Side-chain changes in a minibinder against a Desulfovibrionaceae cyclic nucleotide-binding protein

Target, a cyclic nucleotide-binding protein from Desulfovibrionaceae: MERLHGAQAGDLRALMRGLPLWADFADEDLDLLLAAGAIRLCRFAAGETVVEEGNYEKSFFVLLGGAVRAIRGGRQVAAMAGPGTVFGEMSFILGKGRTATVVADGPGECLVVDMGYVDFLPSPEREDFLIRIFRRLAAIVSDRLGSANARKAALLTAMRERREALRAHVARERETLLNLRRELSALDTADDEEVLRQLLDRRF

Starting minibinder, 83 residues: QSALERFAAMFHVISELAEKSGRSRREVFDEIKRSGGKEALERFVRELEKELAEEGDEEALRIFRRNARIAIRNFDYYDSAFQ

A model of the two together, with the target as the first chain:
Amino acid sequence: MERLHGAQAGDLRALMRGLPLWADFADEDLDLLLAAGAIRLCRFAAGETVVEEGNYEKSFFVLLGGAVRAIRGGRQVAAMAGPGTVFGEMSFILGKGRTATVVADGPGECLVVDMGYVDFLPSPEREDFLIRIFRRLAAIVSDRLGSANARKAALLTAMRERREALRAHVARERETLLNLRRELSALDTADDEEVLRQLLDRRF
Amino acid sequence: QSALERFAAMFHVISELAEKSGRSRREVFDEIKRSGGKEALERFVRELEKELAEEGDEEALRIFRRNARIAIRNFDYYDSAFQ
Repeated sequence: MERLHGAQAGDLRALMRGLPLWADFADEDLDLLLAAGAIRLCRFAAGETVVEEGNYEKSFFVLLGGAVRAIRGGRQVAAMAGPGTVFGEMSFILGKGRTATVVADGPGECLVVDMGYVDFLPSPEREDFLIRIFRRLAAIVSDRLGSANARKAALLTAMRERREALRAHVARERETLLNLRRELSALDTADDEEVLRQLLDRRF
Repeated sequence: QSALERFAAMFHVISELAEKSGRSRREVFDEIKRSGGKEALERFVRELEKELAEEGDEEALRIFRRNARIAIRNFDYYDSAFQ
């Protein structure tokens, strides 16, 4: 795919603001994503492979124009069109490296959302970001289906369980930090500061 | 500059370097550390700035230079954060 830059990309923040994917994100959050280059506007040609089965890239896509179809095992398993349609999200949601191949039906544009960005975030910002993005993806999948089937219902359940696990993790981490800060305040020692730094992870 | 702004800047710089070299972000970051740390990052940034300037996209170059300045200035923070 061809990455669009500068004037070709237009006002990317305004474009993002109009997508339901970002409804739980403040303008400051979007500005950080844009500054990091985690959001790319790309153009594709007719017949171009947009997602290749077995690809390990931590990205999903938001269709802005054109249409795509998903192919697994040589068979078309989905057709997707319309601005705001999300695709390539299942490998990210399920944590599996295998997805369908996605091919363009004609020329179009999409946003590439680079979730490798999450690996660079410290805790708890990383987990908070994931909670918000999973909530949005769950809502989008639910709206797109129009009717439930067993596979789609299982995916929505997995997303809810993942979100709840992340919330529990963040709550436990915050409680641990608060308890350590209270103990440090009570003890007033330099060794406690070193222990606290180790417990908070070097990234934070 | 906030902690999140520092992480965003490094992500951008590492991502651009990885794209130009055809390597993963982890491979690029590890190479920077092995090749002299901050000084290696400064060298790789200068090389990529030249390539971006030749491509003529002034906005992309401006964004990269801003993020590179932040990433270089804060290199020691990232070194401890990514170990």

The site spans two stretches of the target, one around L32, A35 and A36 and another from D114 to R126, which includes the aromatic Y117 and F120. Binder helix 1 lies across both, with further contacts from helices 2 and 4 and the C-terminal loop.

All structures and effects on binding here are computed, not measured. Each variant is compared with the template, the best design so far.

1. F82M changes a residue in the binder's C-terminal loop that rests against target F120. Does this variant improve binding?

Prediction: No; binding is neither better nor worse, and the template keeps F82. M82 has no lasting contact with the target, which suggests that the phenylalanine contact contributes little in this design.

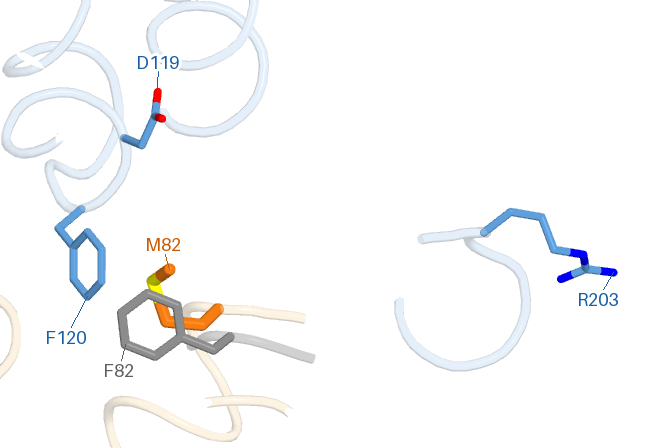
F82M near target D119, F120 and R203, with the old side chain in gray, the new one in orange and target residues in blue. Here and below, any dashes link polar atoms that lie close in one sampled model; some don't hold up in repeat predictions, and the text doesn't count them.

2. F7Y adds a hydroxyl to a helix 1 ring that lies against target F120 and P122. What is the expected effect on binding?

Prediction: It is expected to enhance binding, and F7Y joins the template. Y7 touches the same two residues, so the contacts do not explain the gain. The hydroxyl may suit a partly exposed position while the ring preserves the packing.

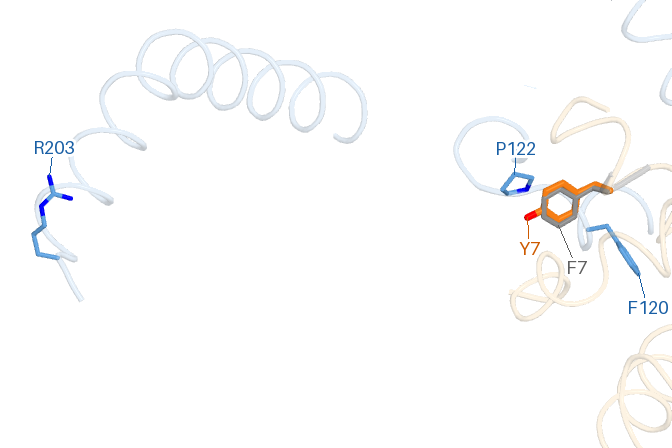
F7Y beside target F120, P122 and R203.

3. R25H replaces a helix 2 arginine that forms a salt bridge with target D114. Is this a gain-of-affinity mutation?

Prediction: No, modelled affinity falls sharply, and R25 stays. The variant cannot be placed reliably on the target. Histidine is shorter than arginine and mostly uncharged, so it probably cannot maintain the salt bridge.

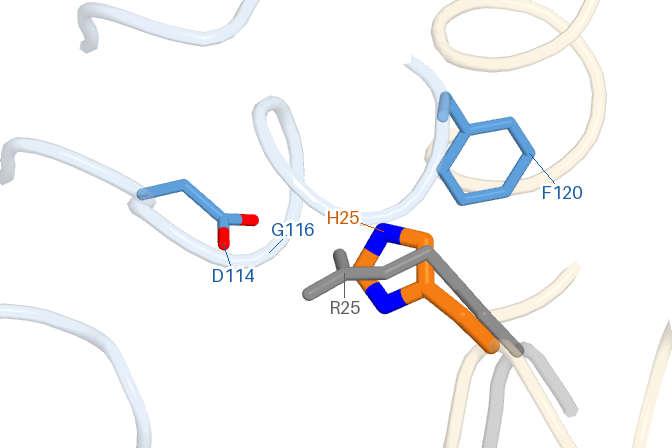
R25H with target D114, G116 and F120.

4. A8L enlarges a helix 1 residue that sits against target A36. Does it give the target a stronger partner than the template?

Prediction: No, a much weaker one is expected, so A8 stays. No dependable binding arrangement emerges. Two facing alanines let helices approach closely, and leucine probably needs more room than this spot offers.

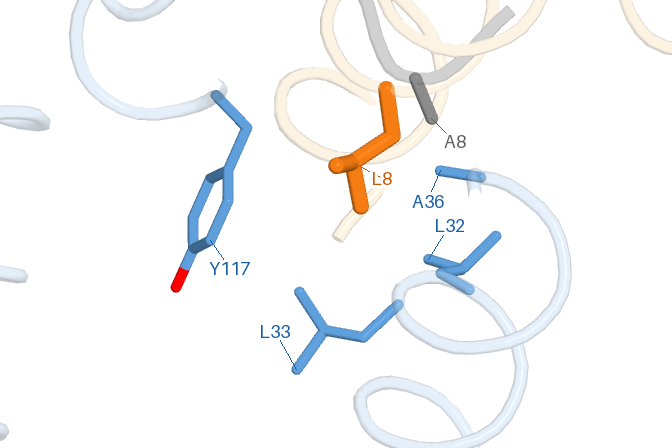
A8L among target L32, L33, A36 and Y117.

5. R25Y puts an aromatic ring in place of the helix 2 arginine paired with target D114. Does this variant represent an improvement in binding?

Prediction: No, a large regression, and the template is unchanged. How the variant would dock is uncertain. Tyrosine can donate a hydrogen bond but has no positive charge; together with R25H, this points to a need for arginine's charge, its reach, or both.

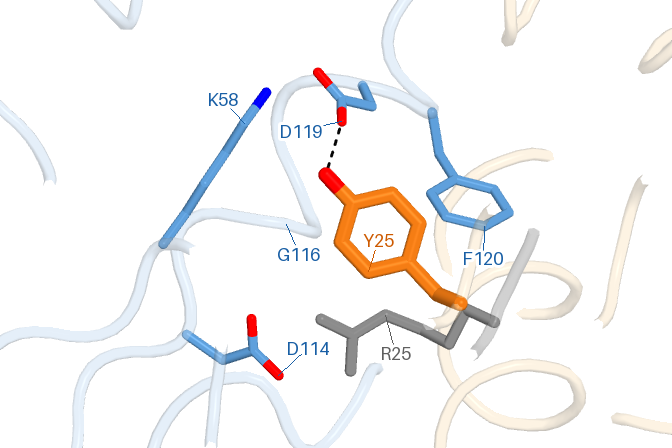
R25Y with target K58, D114, D119 and F120.

6. L4F alters a residue near the start of helix 1 that touches target L32 and E125. How is it expected to affect binding?

Prediction: It is expected to diminish binding greatly, and L4 is retained. The modelled complex is too uncertain to yield contacts. A broad, rigid ring may fit poorly where the aliphatic leucine sits.

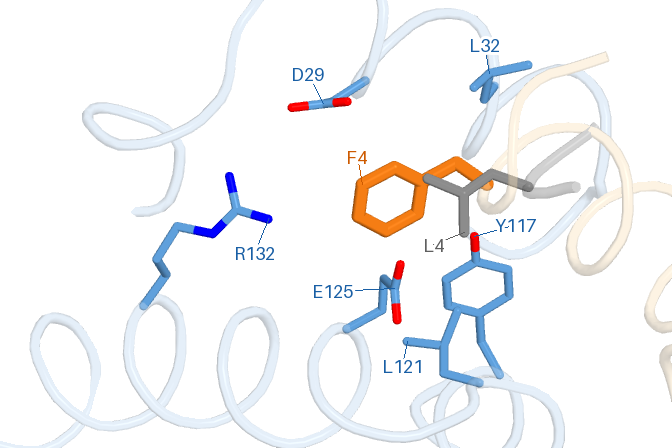
L4F surrounded by target L32, Y117, L121 and E125.

7. F11H changes the helix 1 ring that nestles among target A36, A38, G116, Y117 and F120. Does it raise affinity?

Prediction: No, computed affinity drops steeply, so F11 remains. The variant finds no convincing placement. F11 bridges both stretches of the site, and a smaller, polar histidine probably pays to shed water without filling this largely nonpolar hollow.

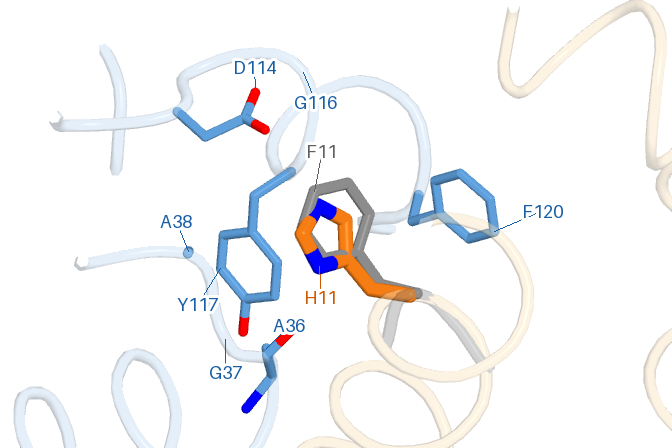
F11H, overlaid on the template's pose, with target A36, A38, G116, Y117 and F120.

8. L4M puts an unbranched side chain in place of the helix 1 leucine touching target L32 and E125. Does the target get a stronger partner?

Prediction: Yes, a stronger partner is expected, and L4M is carried forward with F7Y. M4 keeps both contacts and also reaches target L121. Flexibility probably lets methionine extend into a space that leucine leaves open and phenylalanine fits badly.

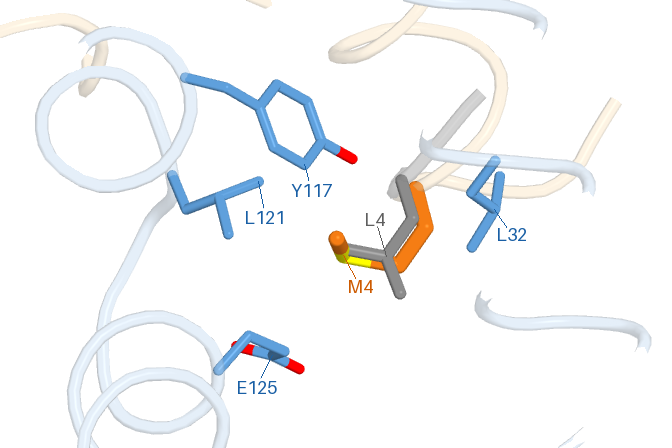
L4M with target L32, Y117, L121 and E125.

9. N67H replaces a helix 4 asparagine that hydrogen-bonds to the backbone of target A35. Is this variant an improvement in binding?

Prediction: No, a regression, and N67 stays. H67 keeps the hydrogen bond and also leans against A35. Elsewhere, binder Y7 trades target F120 for L121, and binder F11 gains target A38 and D114, while binder M4 and A8 lose target L121 and A36, respectively. The bulkier ring may shift how helix 1 sits, outweighing the local gain.

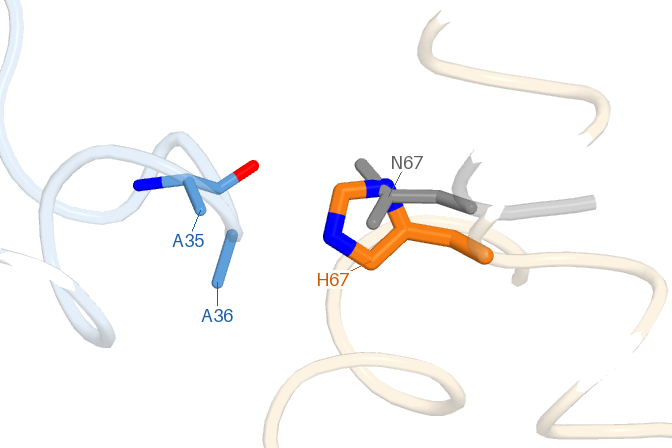
N67H next to target A35 and A36.

10. F82Y adds a hydroxyl to the binder loop ring resting on target F120. What effect on binding is expected?

Prediction: Binding is expected to strengthen, and F82Y joins L4M/F7Y in the template. Y82 touches target D119 as well as F120, and its backbone hydrogen-bonds to the backbone of F120. That bond does not use the hydroxyl, so tyrosine may help indirectly by settling the loop against the target.

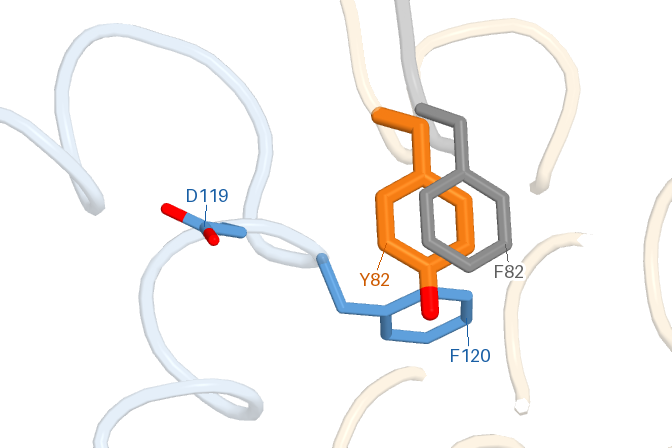
F82Y beside target D119 and F120.

11. A8L, now made on the L4M/F7Y/F82Y template, again enlarges the helix 1 alanine facing target A36. Is it a gain-of-affinity mutation here?

Prediction: No, it greatly reduces modelled affinity, and A8 is kept. L8 contacts target L32, L33 and Y117 instead of A36. Binder M4 moves from target L32 to F129, binder Y7 and F29 lose target F120, and binder Y7 and F11 pick up target L121 and A38, respectively. Leucine seems to make room by displacing its neighbours, in keeping with the earlier A8L result.

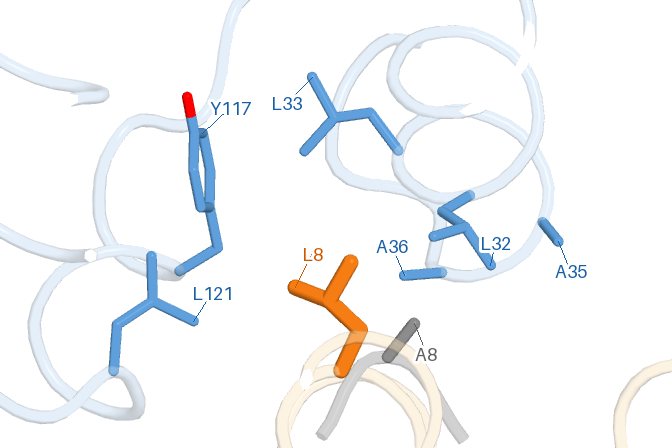
A8L with target L32, L33, A36, Y117 and L121.

12. Y82M replaces the binder loop tyrosine that touches target D119 and F120 and shares a backbone hydrogen bond with F120. Does it make a stronger partner than the template?

Prediction: No, a far weaker one is expected, so Y82 stays. M82 still touches F120 but lacks the D119 contact and the hydrogen bond. Binder I14, F29 and A81 all leave F120, although binder N67 regains a bond to the target A35 backbone that this template lacks. F82M made little difference earlier, so the cost here probably reflects a loop arrangement that tyrosine supports better than either alternative.

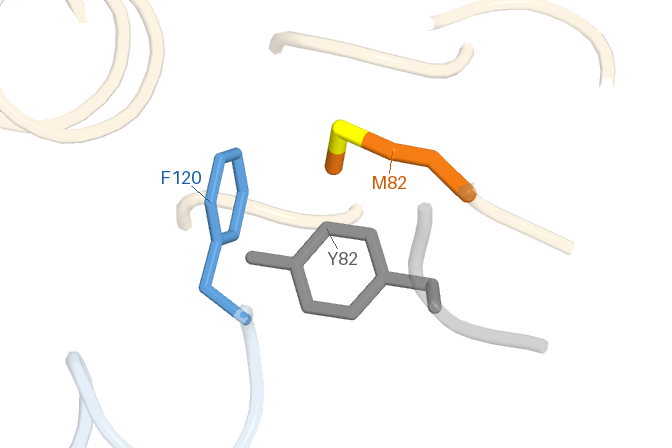
Y82M near target F120, with the template binder overlaid on the variant's pose.

13. D79E lengthens an acidic residue in the binder's C-terminal loop that has no persistent target contact. Does this variant improve binding?

Prediction: No, a large regression, and D79 is retained. E79 also stays clear of the target. Binder E5 loses target L32, and binder Y7 and F29 lose target F120. Meanwhile, binder F11 and R25 gain target A38 and F120, respectively, and binder E16 forms a salt bridge with target R3. No direct contact explains the result; aspartate may help shape the loop.

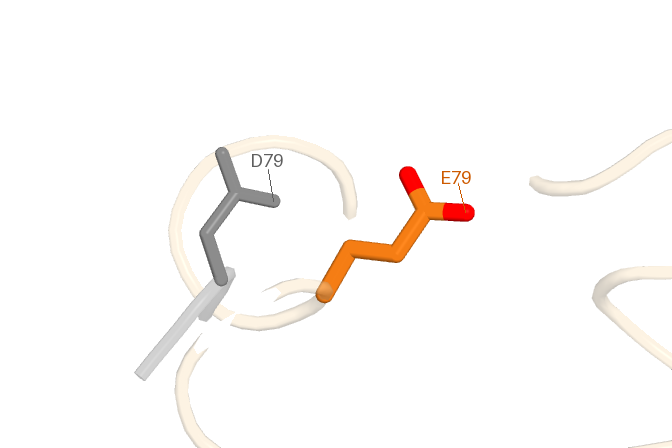
D79E, with no target residue near enough to be drawn.

14. M10V shortens a helix 1 residue that lies against target F120. What is its expected effect on binding?

Prediction: It is expected to weaken binding sharply, and M10 stays. V10 still touches F120, and the binder even gains an E16 salt bridge to target R3 and an N67 hydrogen bond to the target A35 backbone. These contacts leave the loss unexplained. Valine branches close to the backbone and may destabilize the helix or its packing within the binder.

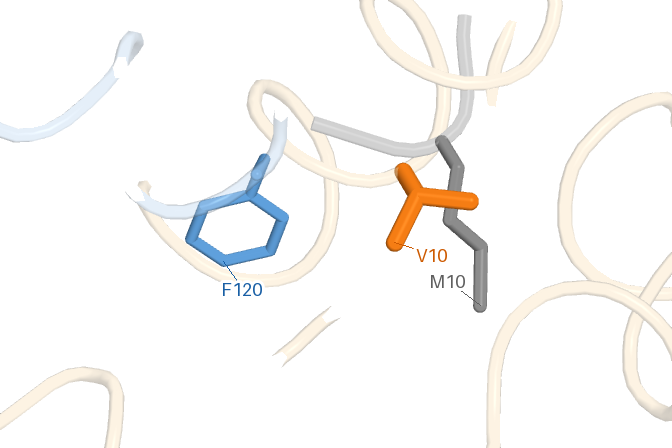
M10V beside target F120.

15. E59M removes a negative charge from helix 4, at a position with no consistent target contact. Does it increase affinity?

Prediction: No, computed affinity is about the same, and the template keeps E59. M59 does not engage the target steadily either, which probably explains the tolerance.

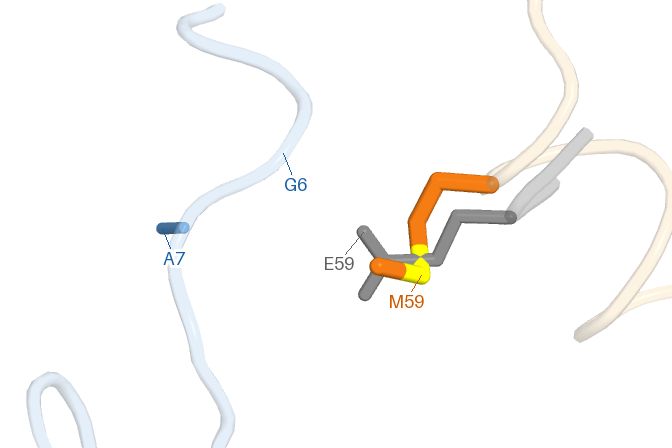
E59M with target G6 and A7.

The best design overall is L4M/F7Y/F82Y, which has a confidently modelled interface and is predicted to bind far better than the starting design.

Its sequence: QSAMERYAAMFHVISELAEKSGRSRREVFDEIKRSGGKEALERFVRELEKELAEEGDEEALRIFRRNARIAIRNFDYYDSAYQ

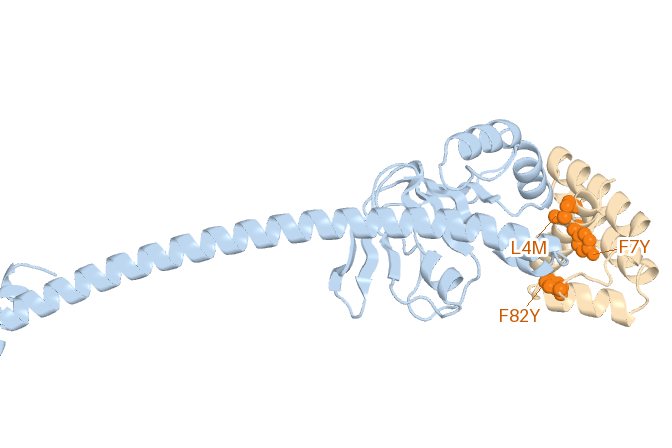
The whole final complex, with the target in pale blue, the binder in pale orange and the M4, Y7 and Y82 side chains as orange spheres.

Against this target, the predictions favor a binder that surrounds target F120 with aromatic and nonpolar side chains, here Y7, M10, F11, I14, F29, A81 and Y82. Tyrosine is preferred to phenylalanine at binder positions 7 and 82. Along helix 1, they favor flexible methionine at 4, small alanine at 8 facing target A36, methionine over valine at 10, and a nonpolar ring at 11. Elsewhere on the binder, they favor R25 paired with target D114, asparagine over histidine at 67, and aspartate over glutamate at 79.

They argue against a rigid ring at binder position 4, bulk at 8, a polar ring at 11, and giving up R25 or Y82. They also counsel care with new contacts that displace existing packing on target F120 or A36, and with conservative-looking mutations in the binder's C-terminal loop.